# Exploring a minibinder for a YmaF family protein

Our target was a YmaF family protein from Bacillota.

Target sequence: MEEIIMGKKYCEEKCQNPYYHVHSYAIYTQVDDCHRHIIRGVTSPAPDTPGHKHDFEGTTSCNEGHTHCYHGCTEKPKYMCNGHIHDFCGKTSCDEGHKHRYQGTTDRDRRSFCR

Starting binder: SRKEVLKELLEAMIEAVLELAKKGESVSPSEVYNAFKGLFGKYKKAFEGMSDKEFFKVMGKFFSAIYKKAKKNPAALLVFALMMEASKQ

The two are predicted to dock like this:
């Protein structure tokens, strides 16, 4: 009796097929050298498995005549009732003699609409 | 061969993302969904007999490759994000 119940529970967990997804993000960097930039983009795809993370990279908005590059990896997911988010932080490349720190949170994972 | 058909599909998906990106913010989710669904319909023979695990792995490789092509173009990233929403099977 107990083995049948555990077998069904174990099978259901093993049969779940995690979906690939991405997150969008849009944040300001911290102010440095009297200005800031926008970091906007979409993360790398990853399956929705326990502890998953996403890579991100891009080029900031052009402000004060220049841009910065950035790249990094998000934190683990923070789940909510209908999805999850990821915190992220880092530093941009050094351009024009300075760099910017940034921290933020992605938008909730993009999921298919209910049909 | 399956490998050749899958390569053609990937190339068609990348081309579709880049072409739809030319519309910028005027691209609609339904346009992206219909393009994606159409490509999978056209190439569905490549997936016949494929296990769920293999399909999942192939799609992961496809999404990674498409992301690499889209990541430096903000309009293409938007199309890619909409494609990810539409890719539920």

Nothing here was measured: every structure and every effect on binding came from a model's predictions.

## Variant 1

We began with three binder mutations: tyrosine 33 to tryptophan, phenylalanine 56 to methionine and alanine 81 to glutamate. In the starting design, our first reference, Phe56 lay against the target's Asn17, Pro18 and Tyr20, and Ala81 against its Arg110, while Tyr33 had no lasting contact.

Predicted binding was greatly reduced. The model could not place the binder reliably, and we could not separate the mutations' effects.

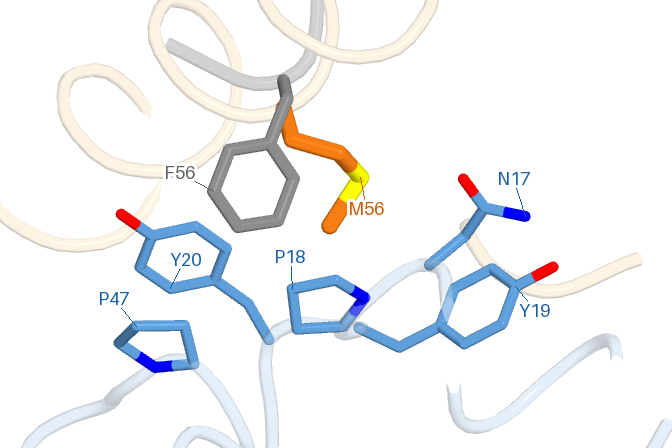
Phenylalanine 56 to methionine, with the old side chain gray, the new one orange, and target residues including Asn17, Pro18 and Tyr20 blue. The close-ups each come from a single predicted structure, whose polar contacts are dashed; the text goes by what most predictions agree on, which may be fewer bonds.

## Variant 2

Back on the starting design came phenylalanine 56 to lysine and serine 87 to alanine. Only the phenylalanine had steady partners, in the target's loop around Pro18.

The predicted effect was negative, and the binding position became uncertain. Perhaps a flexible, charged chain was a poor substitute for the ring, though the alanine may have contributed.

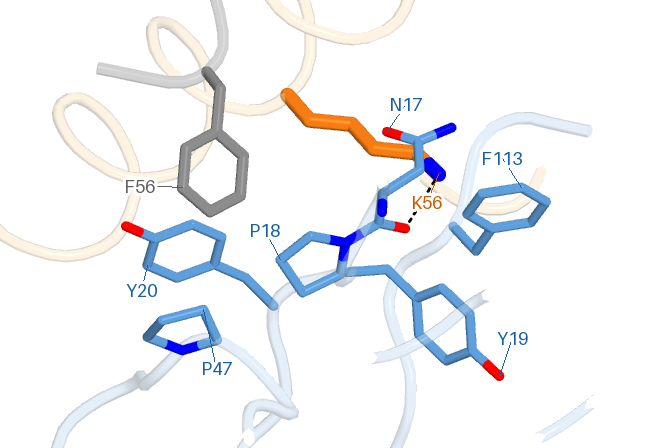
Phenylalanine 56 to lysine, near target Asn17, Pro18 and Tyr20.

## Variant 3

Further along helix 3, we had serine 64 to methionine and tyrosine 67 to glutamate. Ser64 grazed the target's Pro45; Tyr67 covered its Thr43, Ser44 and Pro45 and hydrogen-bonded to its Val42 backbone.

This variant was far less likely to bind, by the model. No dependable complex emerged, plausibly because the tyrosine's broad packing surface was gone.

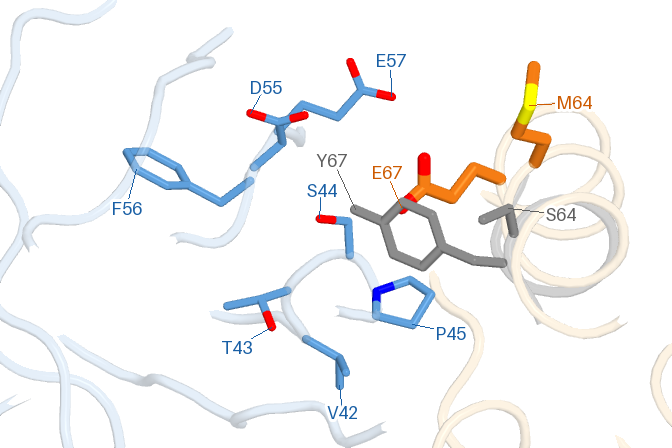
Tyrosine 67 to glutamate and serine 64 to methionine, overlaid on the reference pose beside target Val42 through Pro45.

## Variant 4

What about phenylalanine 56 to valine, alone? This put a small, branched hydrophobe where the ring had met target Asn17, Pro18 and Tyr20.

The modelled interface deteriorated. The binder shifted, and valine reached target Asn17 and Tyr20 but missed Pro18, suggesting that hydrophobicity alone was insufficient.

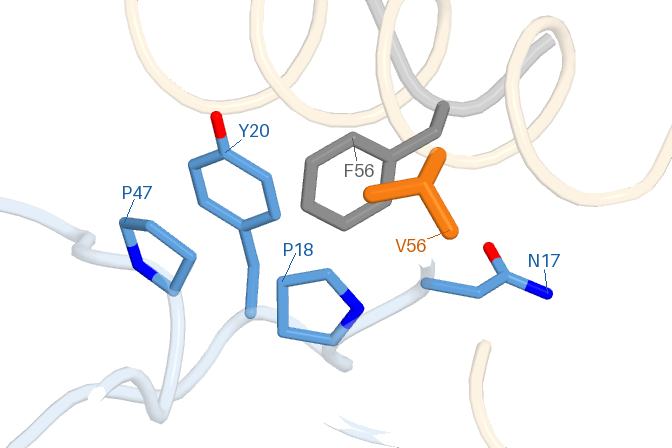
Phenylalanine 56 to valine, with target Asn17, Pro18, Tyr20 and Pro47.

## Variant 5

Next came phenylalanine 56 to leucine, phenylalanine 63 to tyrosine and lysine 88 to arginine. Phe56 rested on the target's Pro18 loop and Phe63 on its Tyr20 and Pro45; Lys88 had no regular partner.

Predicted binding was reduced. In a shifted pose, Tyr63 kept its partners, while Arg88 hydrogen-bonded to the target's Arg110 backbone and touched its Arg111. But leucine, like valine, missed target Pro18, which may have outweighed those gains.

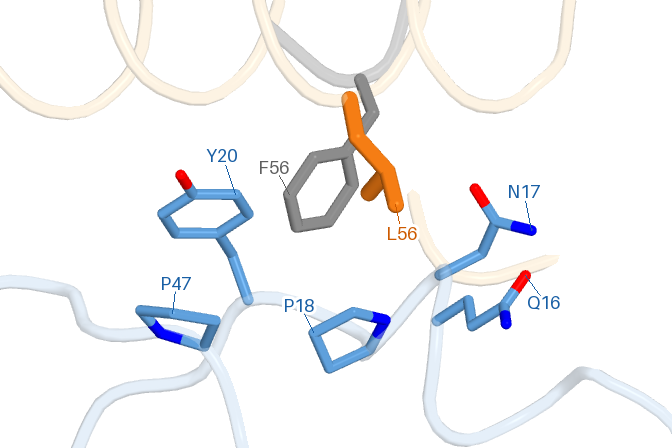
Phenylalanine 56 to leucine, beside target Asn17, Pro18 and Tyr20.

## Variant 6

On helix 4, phenylalanine 80 to glycine changed a residue nestled against target Val22 and Pro45.

The mutation was predicted to impair binding severely, and the binder had no reliable placement. Glycine probably left a cavity, and may also have loosened the helix.

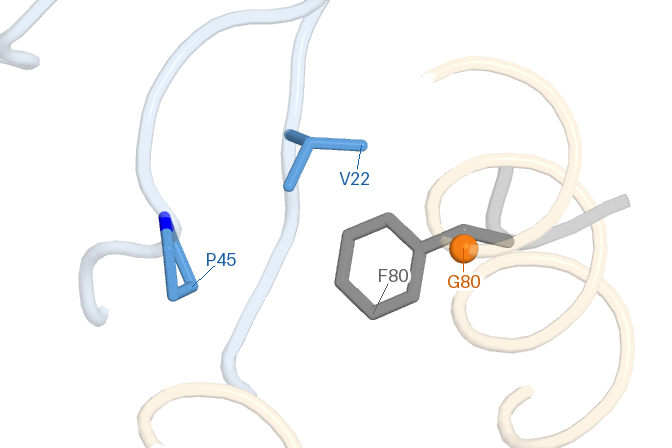
Phenylalanine 80 to glycine, opposite target Val22 and Pro45.

## Variant 7

Still on the starting design, serine 64 to glutamine was paired with leucine 78 to glutamate. Recall that Ser64 only brushed target Pro45; Leu78 made no consistent contact.

The modelled interface improved greatly. Gln64 packed against target Pro45 and hydrogen-bonded to its backbone, while Glu78 formed a salt bridge with target Arg110. Longer reach and complementary charge could each have helped. Both mutations were carried forward in the new reference.

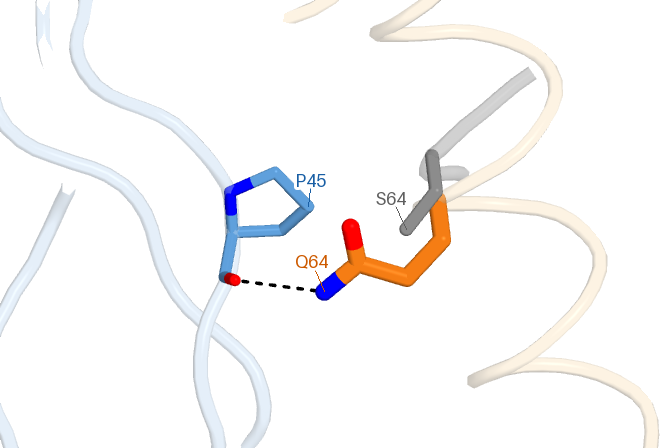
Serine 64 to glutamine, next to target Pro45.

## Variant 8

Phenylalanine 55 to tyrosine added a hydroxyl to a ring that, in this reference, touched target Phe113.

Predicted binding was essentially unchanged, so the reference stayed. Tyr55 had no steady partner, but the binder's Phe56 picked up target Pro47, possibly offsetting the loss.

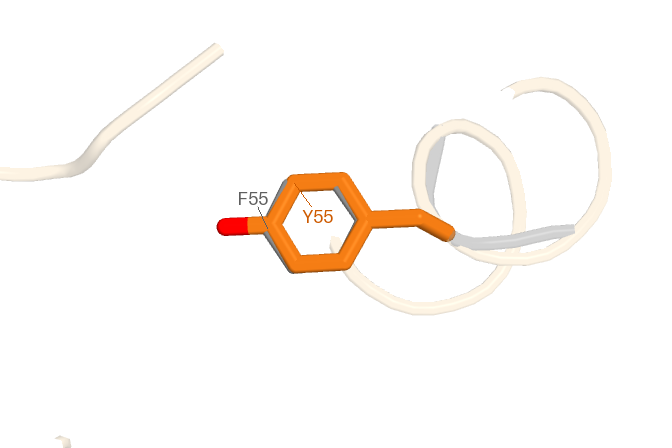
Phenylalanine 55 to tyrosine, with the reference binder overlaid on the new pose and no target residue near enough to draw.

## Variant 9

Then came aspartate 52 to leucine and alanine 81 to phenylalanine. Asp52 skimmed target Asn17, and Ala81 sat against target Arg110.

The predicted effect was strongly negative. Leu52 found no partner. Phe81 reached target Val22, Ser24 and Val42, but the binder moved: although its Gln64 gained target Tyr20, its Phe56 and Phe63 lost that residue, and Phe56 also lost target Pro18. The bulky ring may have levered the binder out of place.

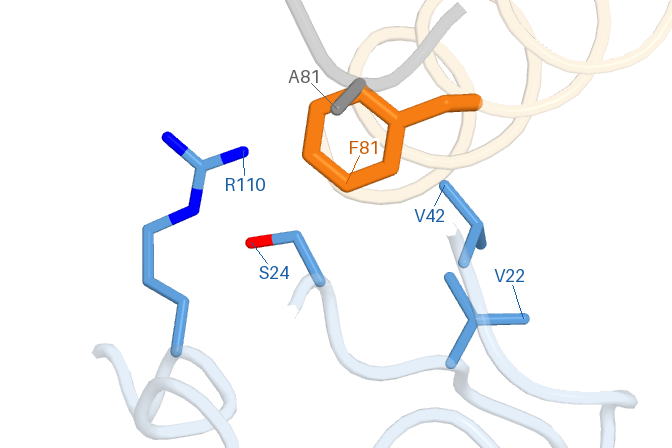
Alanine 81 to phenylalanine, among target Val22, Ser24, Val42 and Arg110.

## Variant 10

This variant combined serine 51 to tyrosine, phenylalanine 56 to lysine and methionine 59 to tyrosine. Ser51 had no stable contact. Phe56 and Met59 both touched the target's Phe113, with Phe56 still on its Pro18 loop.

By the model, binding became much less likely, with no trustworthy pose to inspect. Lysine 56 was again a suspect, but it was never tried alone.

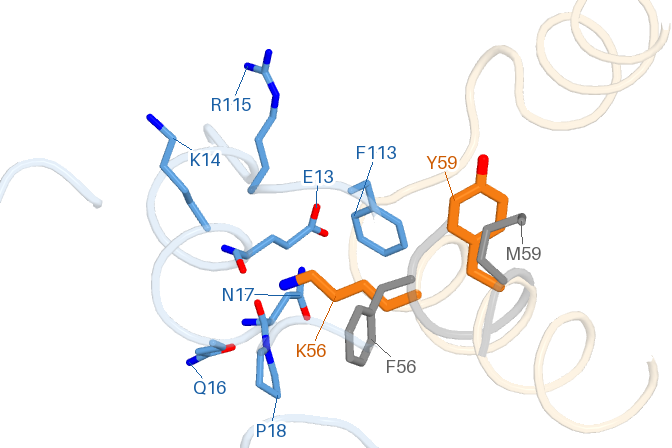
Phenylalanine 56 to lysine and methionine 59 to tyrosine, overlaid on the reference pose near target Asn17, Pro18 and Phe113.

## Variant 11

Here we had phenylalanine 56 to tyrosine, phenylalanine 63 to leucine and methionine 84 to leucine. Phe56 spanned the target's Pro18 loop and Phe113; Phe63 met its Tyr20, Pro45 and Ser112; Met84 met its Tyr20, His21, Val22 and Pro45.

The modelled interface deteriorated sharply. Leu63 lost target Ser112, and Leu84 kept only target Val22. The binder slid, bringing Tyr56 to target Tyr19, Cys114 and the Arg115 backbone. Other contacts formed nearby, but the binder's Gln64 hydrogen bond and Glu78 salt bridge broke. Possibly the leucines fitted the central surface too poorly to hold the pose.

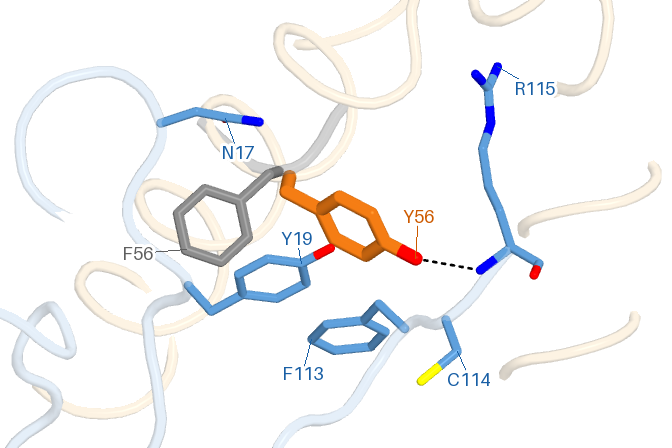
Phenylalanine 56 to tyrosine, with the reference binder overlaid on the new pose near target Tyr19, Cys114 and Arg115.

## Variant 12

Phenylalanine 56 to arginine placed a positive charge where the ring had touched target Asn17, Pro18, Tyr20 and Phe113.

Predicted binding was probably reduced. Arg56 hydrogen-bonded to target Asn17 but gave up the ring's packing. Gains elsewhere, including a backbone hydrogen bond between binder Met84 and target Ser112, may have cushioned the loss.

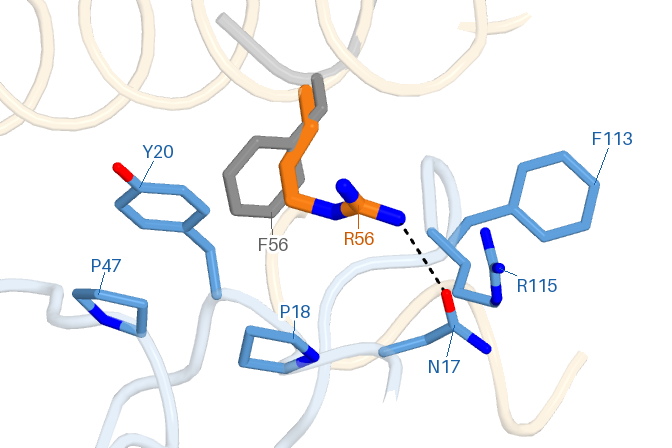
Phenylalanine 56 to arginine, facing target Asn17, Pro18, Tyr20 and Phe113.

## Variant 13

And the opposite charge? Phenylalanine 56 to glutamate replaced the same ring, between the target's Pro18 loop and Phe113.

This was predicted to impair binding. Glu56 touched only target Tyr19, and binder Ser87 lost its hydrogen bond to the target's Phe113 backbone. The site seemed to prefer a ring over either charge.

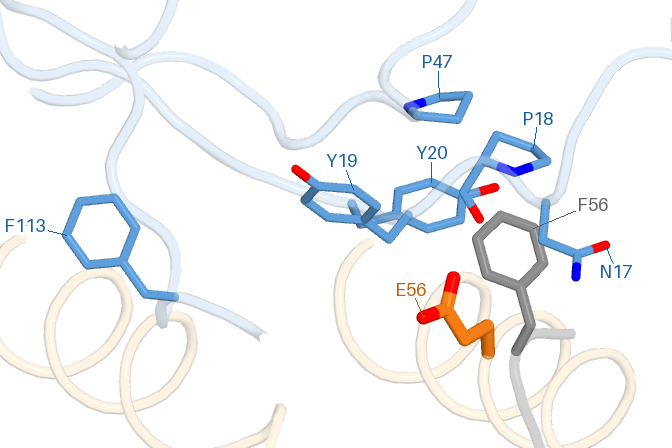
Phenylalanine 56 to glutamate, with target Asn17 through Tyr20 and Phe113.

## Variant 14

Tyrosine 67 to asparagine changed the residue lying along target Thr43, Ser44 and Pro45.

Predicted binding fell steeply, and the model settled on no convincing arrangement. This time position 67 was isolated, supporting the idea that a smaller polar side chain could not replace the ring's packing.

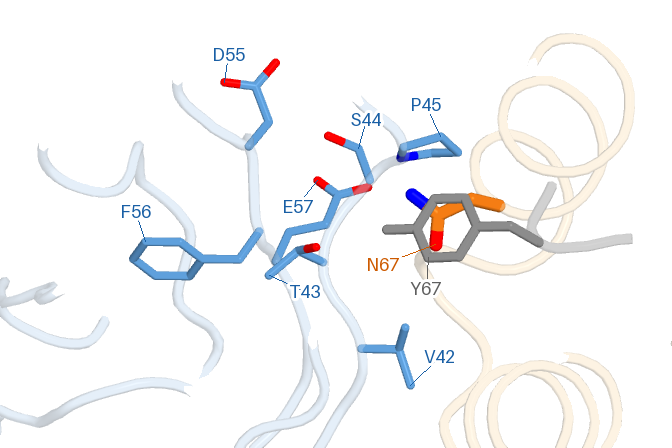
Tyrosine 67 to asparagine, alongside target Val42 through Pro45.

## Variant 15

Aspartate 52 to valine came with glutamine 64 to methionine and methionine 84 to serine. Asp52 grazed target Asn17, Gln64 bonded to the target's Pro45 backbone, and Met84 covered target Tyr20 through Val22 and Pro45.

The predicted effect was large and negative, leaving the pose unresolved. Methionine could not donate glutamine's hydrogen bond, and serine offered little packing surface; either might have been responsible.

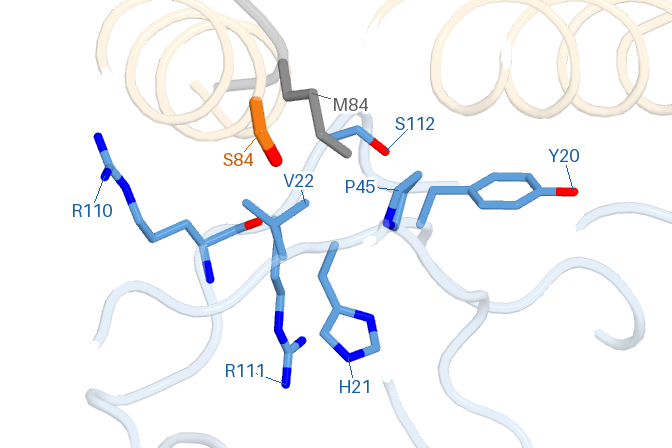
Methionine 84 to serine, overlaid on the reference pose near target Tyr20, His21, Val22 and Pro45.

## Variant 16

Near the binder's end, lysine 88 to asparagine changed a residue that now leaned on target Ser112 and Phe113.

Predicted binding was improved, and this became the reference. Asn88 kept that packing and hydrogen-bonded to the backbone of target Arg111, Ser112 and Phe113. Its short amide, both donor and acceptor, likely suited the loop's exposed backbone.

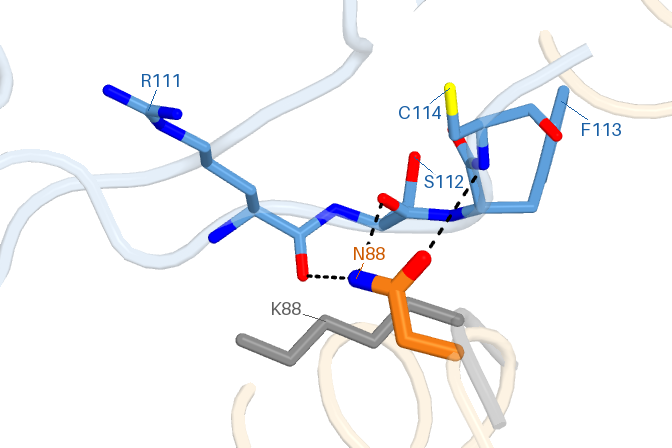
Lysine 88 to asparagine, beside target Arg111 through Cys114.

## Variant 17

With Asn88 in place, we had phenylalanine 55 to tryptophan and methionine 59 to glutamate. Both original residues touched target Phe113, and Phe55 also met target Arg115.

The variant was less likely to bind, by the model. Trp55 made no lasting contact, Glu59 touched target Tyr20 instead, and the binder's Phe56 and Phe63 both lost target Phe113. The pair apparently disrupted the hydrophobic cluster around that ring.

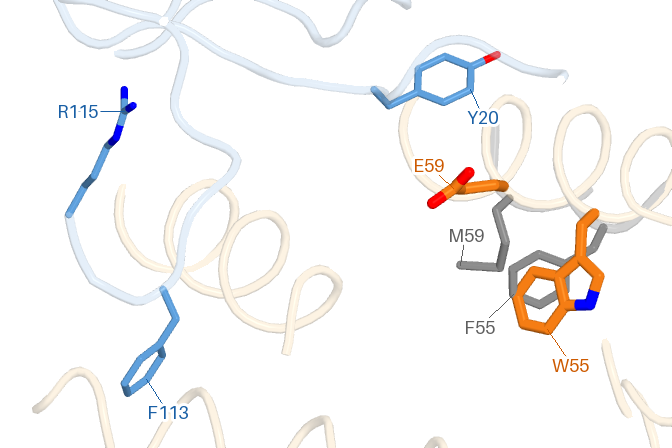
Phenylalanine 55 to tryptophan and methionine 59 to glutamate, with target Tyr20, Phe113 and Arg115.

## Variant 18

Glycine 60 to alanine and leucine 82 to lysine changed residues that only brushed target Tyr20 and Arg110, respectively.

The modelled interface deteriorated greatly. Ala60 now pressed on target Tyr20, while Lys82 remained marginal. The binder's Asp52 and Phe55 lost target Arg115, and its Phe56 lost target Phe113. Crowding by the methyl group, or repulsion between lysine and arginine, was conceivable, but the contacts did not settle it.

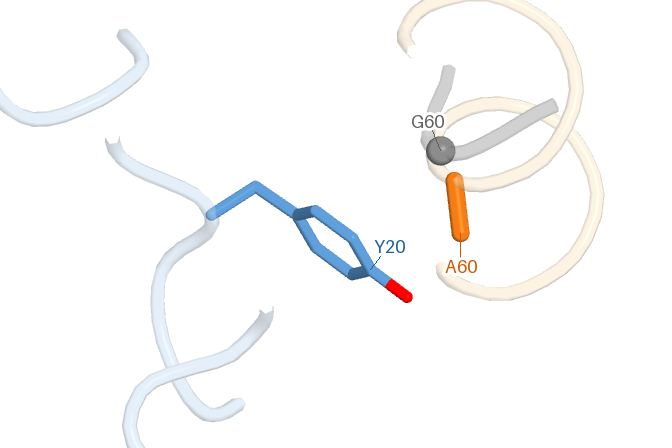
Glycine 60 to alanine, next to target Tyr20.

## Variant 19

Valine 5 to leucine and phenylalanine 36 to leucine accompanied phenylalanine 56 to tyrosine. Only Phe56 had steady target partners: Asn17, Pro18, Tyr20 and Phe113.

The predicted effect was positive, and all three mutations were kept. Tyr56 preserved those contacts and hydrogen-bonded to the target's Pro18 backbone, while binder Ala81 gained target Val42. The hydroxyl offered a plausible explanation, though the leucines, still without steady contacts, may have acted indirectly. Notice that variant 11 carried this same tyrosine: its company evidently mattered.

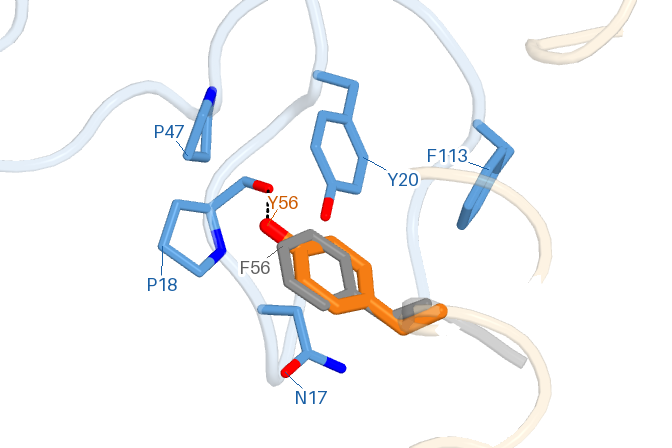
Phenylalanine 56 to tyrosine, among target Asn17, Pro18, Tyr20 and Phe113.

## What the predictions favored

Variant 19 was the best design overall, with a confidently modelled interface and predicted binding greatly improved over the start. It carried Leu5, Leu36, Tyr56, Gln64, Glu78 and Asn88.

Final binder: SRKELLKELLEAMIEAVLELAKKGESVSPSEVYNALKGLFGKYKKAFEGMSDKEFYKVMGKFFQAIYKKAKKNPAALEVFALMMEASNQ

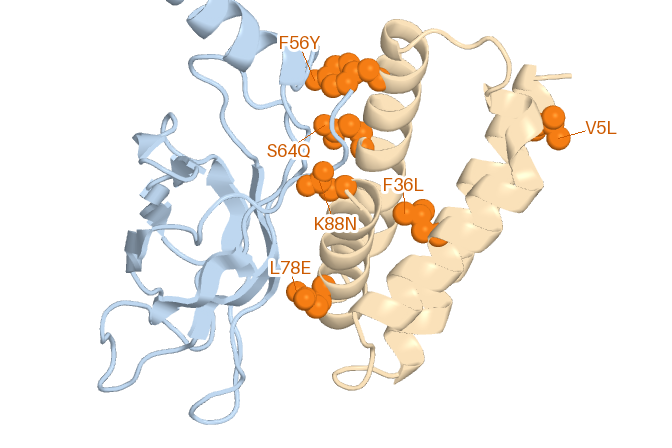
The final complex, with the target pale blue, the binder pale orange and side chains changed from the start as orange spheres.

So what did this target want? The predictions favored broad packing from binder helices 3 and 4. That meant an aromatic ring at 56 for the target's Pro18 loop, and the binder's Tyr67 and Phe80 around target Pro45. Binder Phe63 and Met84 filled the centre, and Phe55 and Met59 covered target Phe113, though the evidence for these came from combined mutations.

Around that core, the model favored polar binder residues with a partner in reach: Gln64 for the target's Pro45 backbone, and Ser87 and Asn88 for its Phe113 loop, although the asparagine's hydrogen bonds were not seen in the final complex. Charges were complementary, with binder Glu78 and Glu85 facing target Arg110, binder Asp52 facing target Arg115, and binder Lys71 facing target Glu57.

The predictions argued against shrinking the binder's rings at 56, 67 or 80, or putting charge at 56. More tentatively, they discouraged bulk at 60 or 81 and charge at 59 or 82. New contacts tended to help only when the existing packing survived.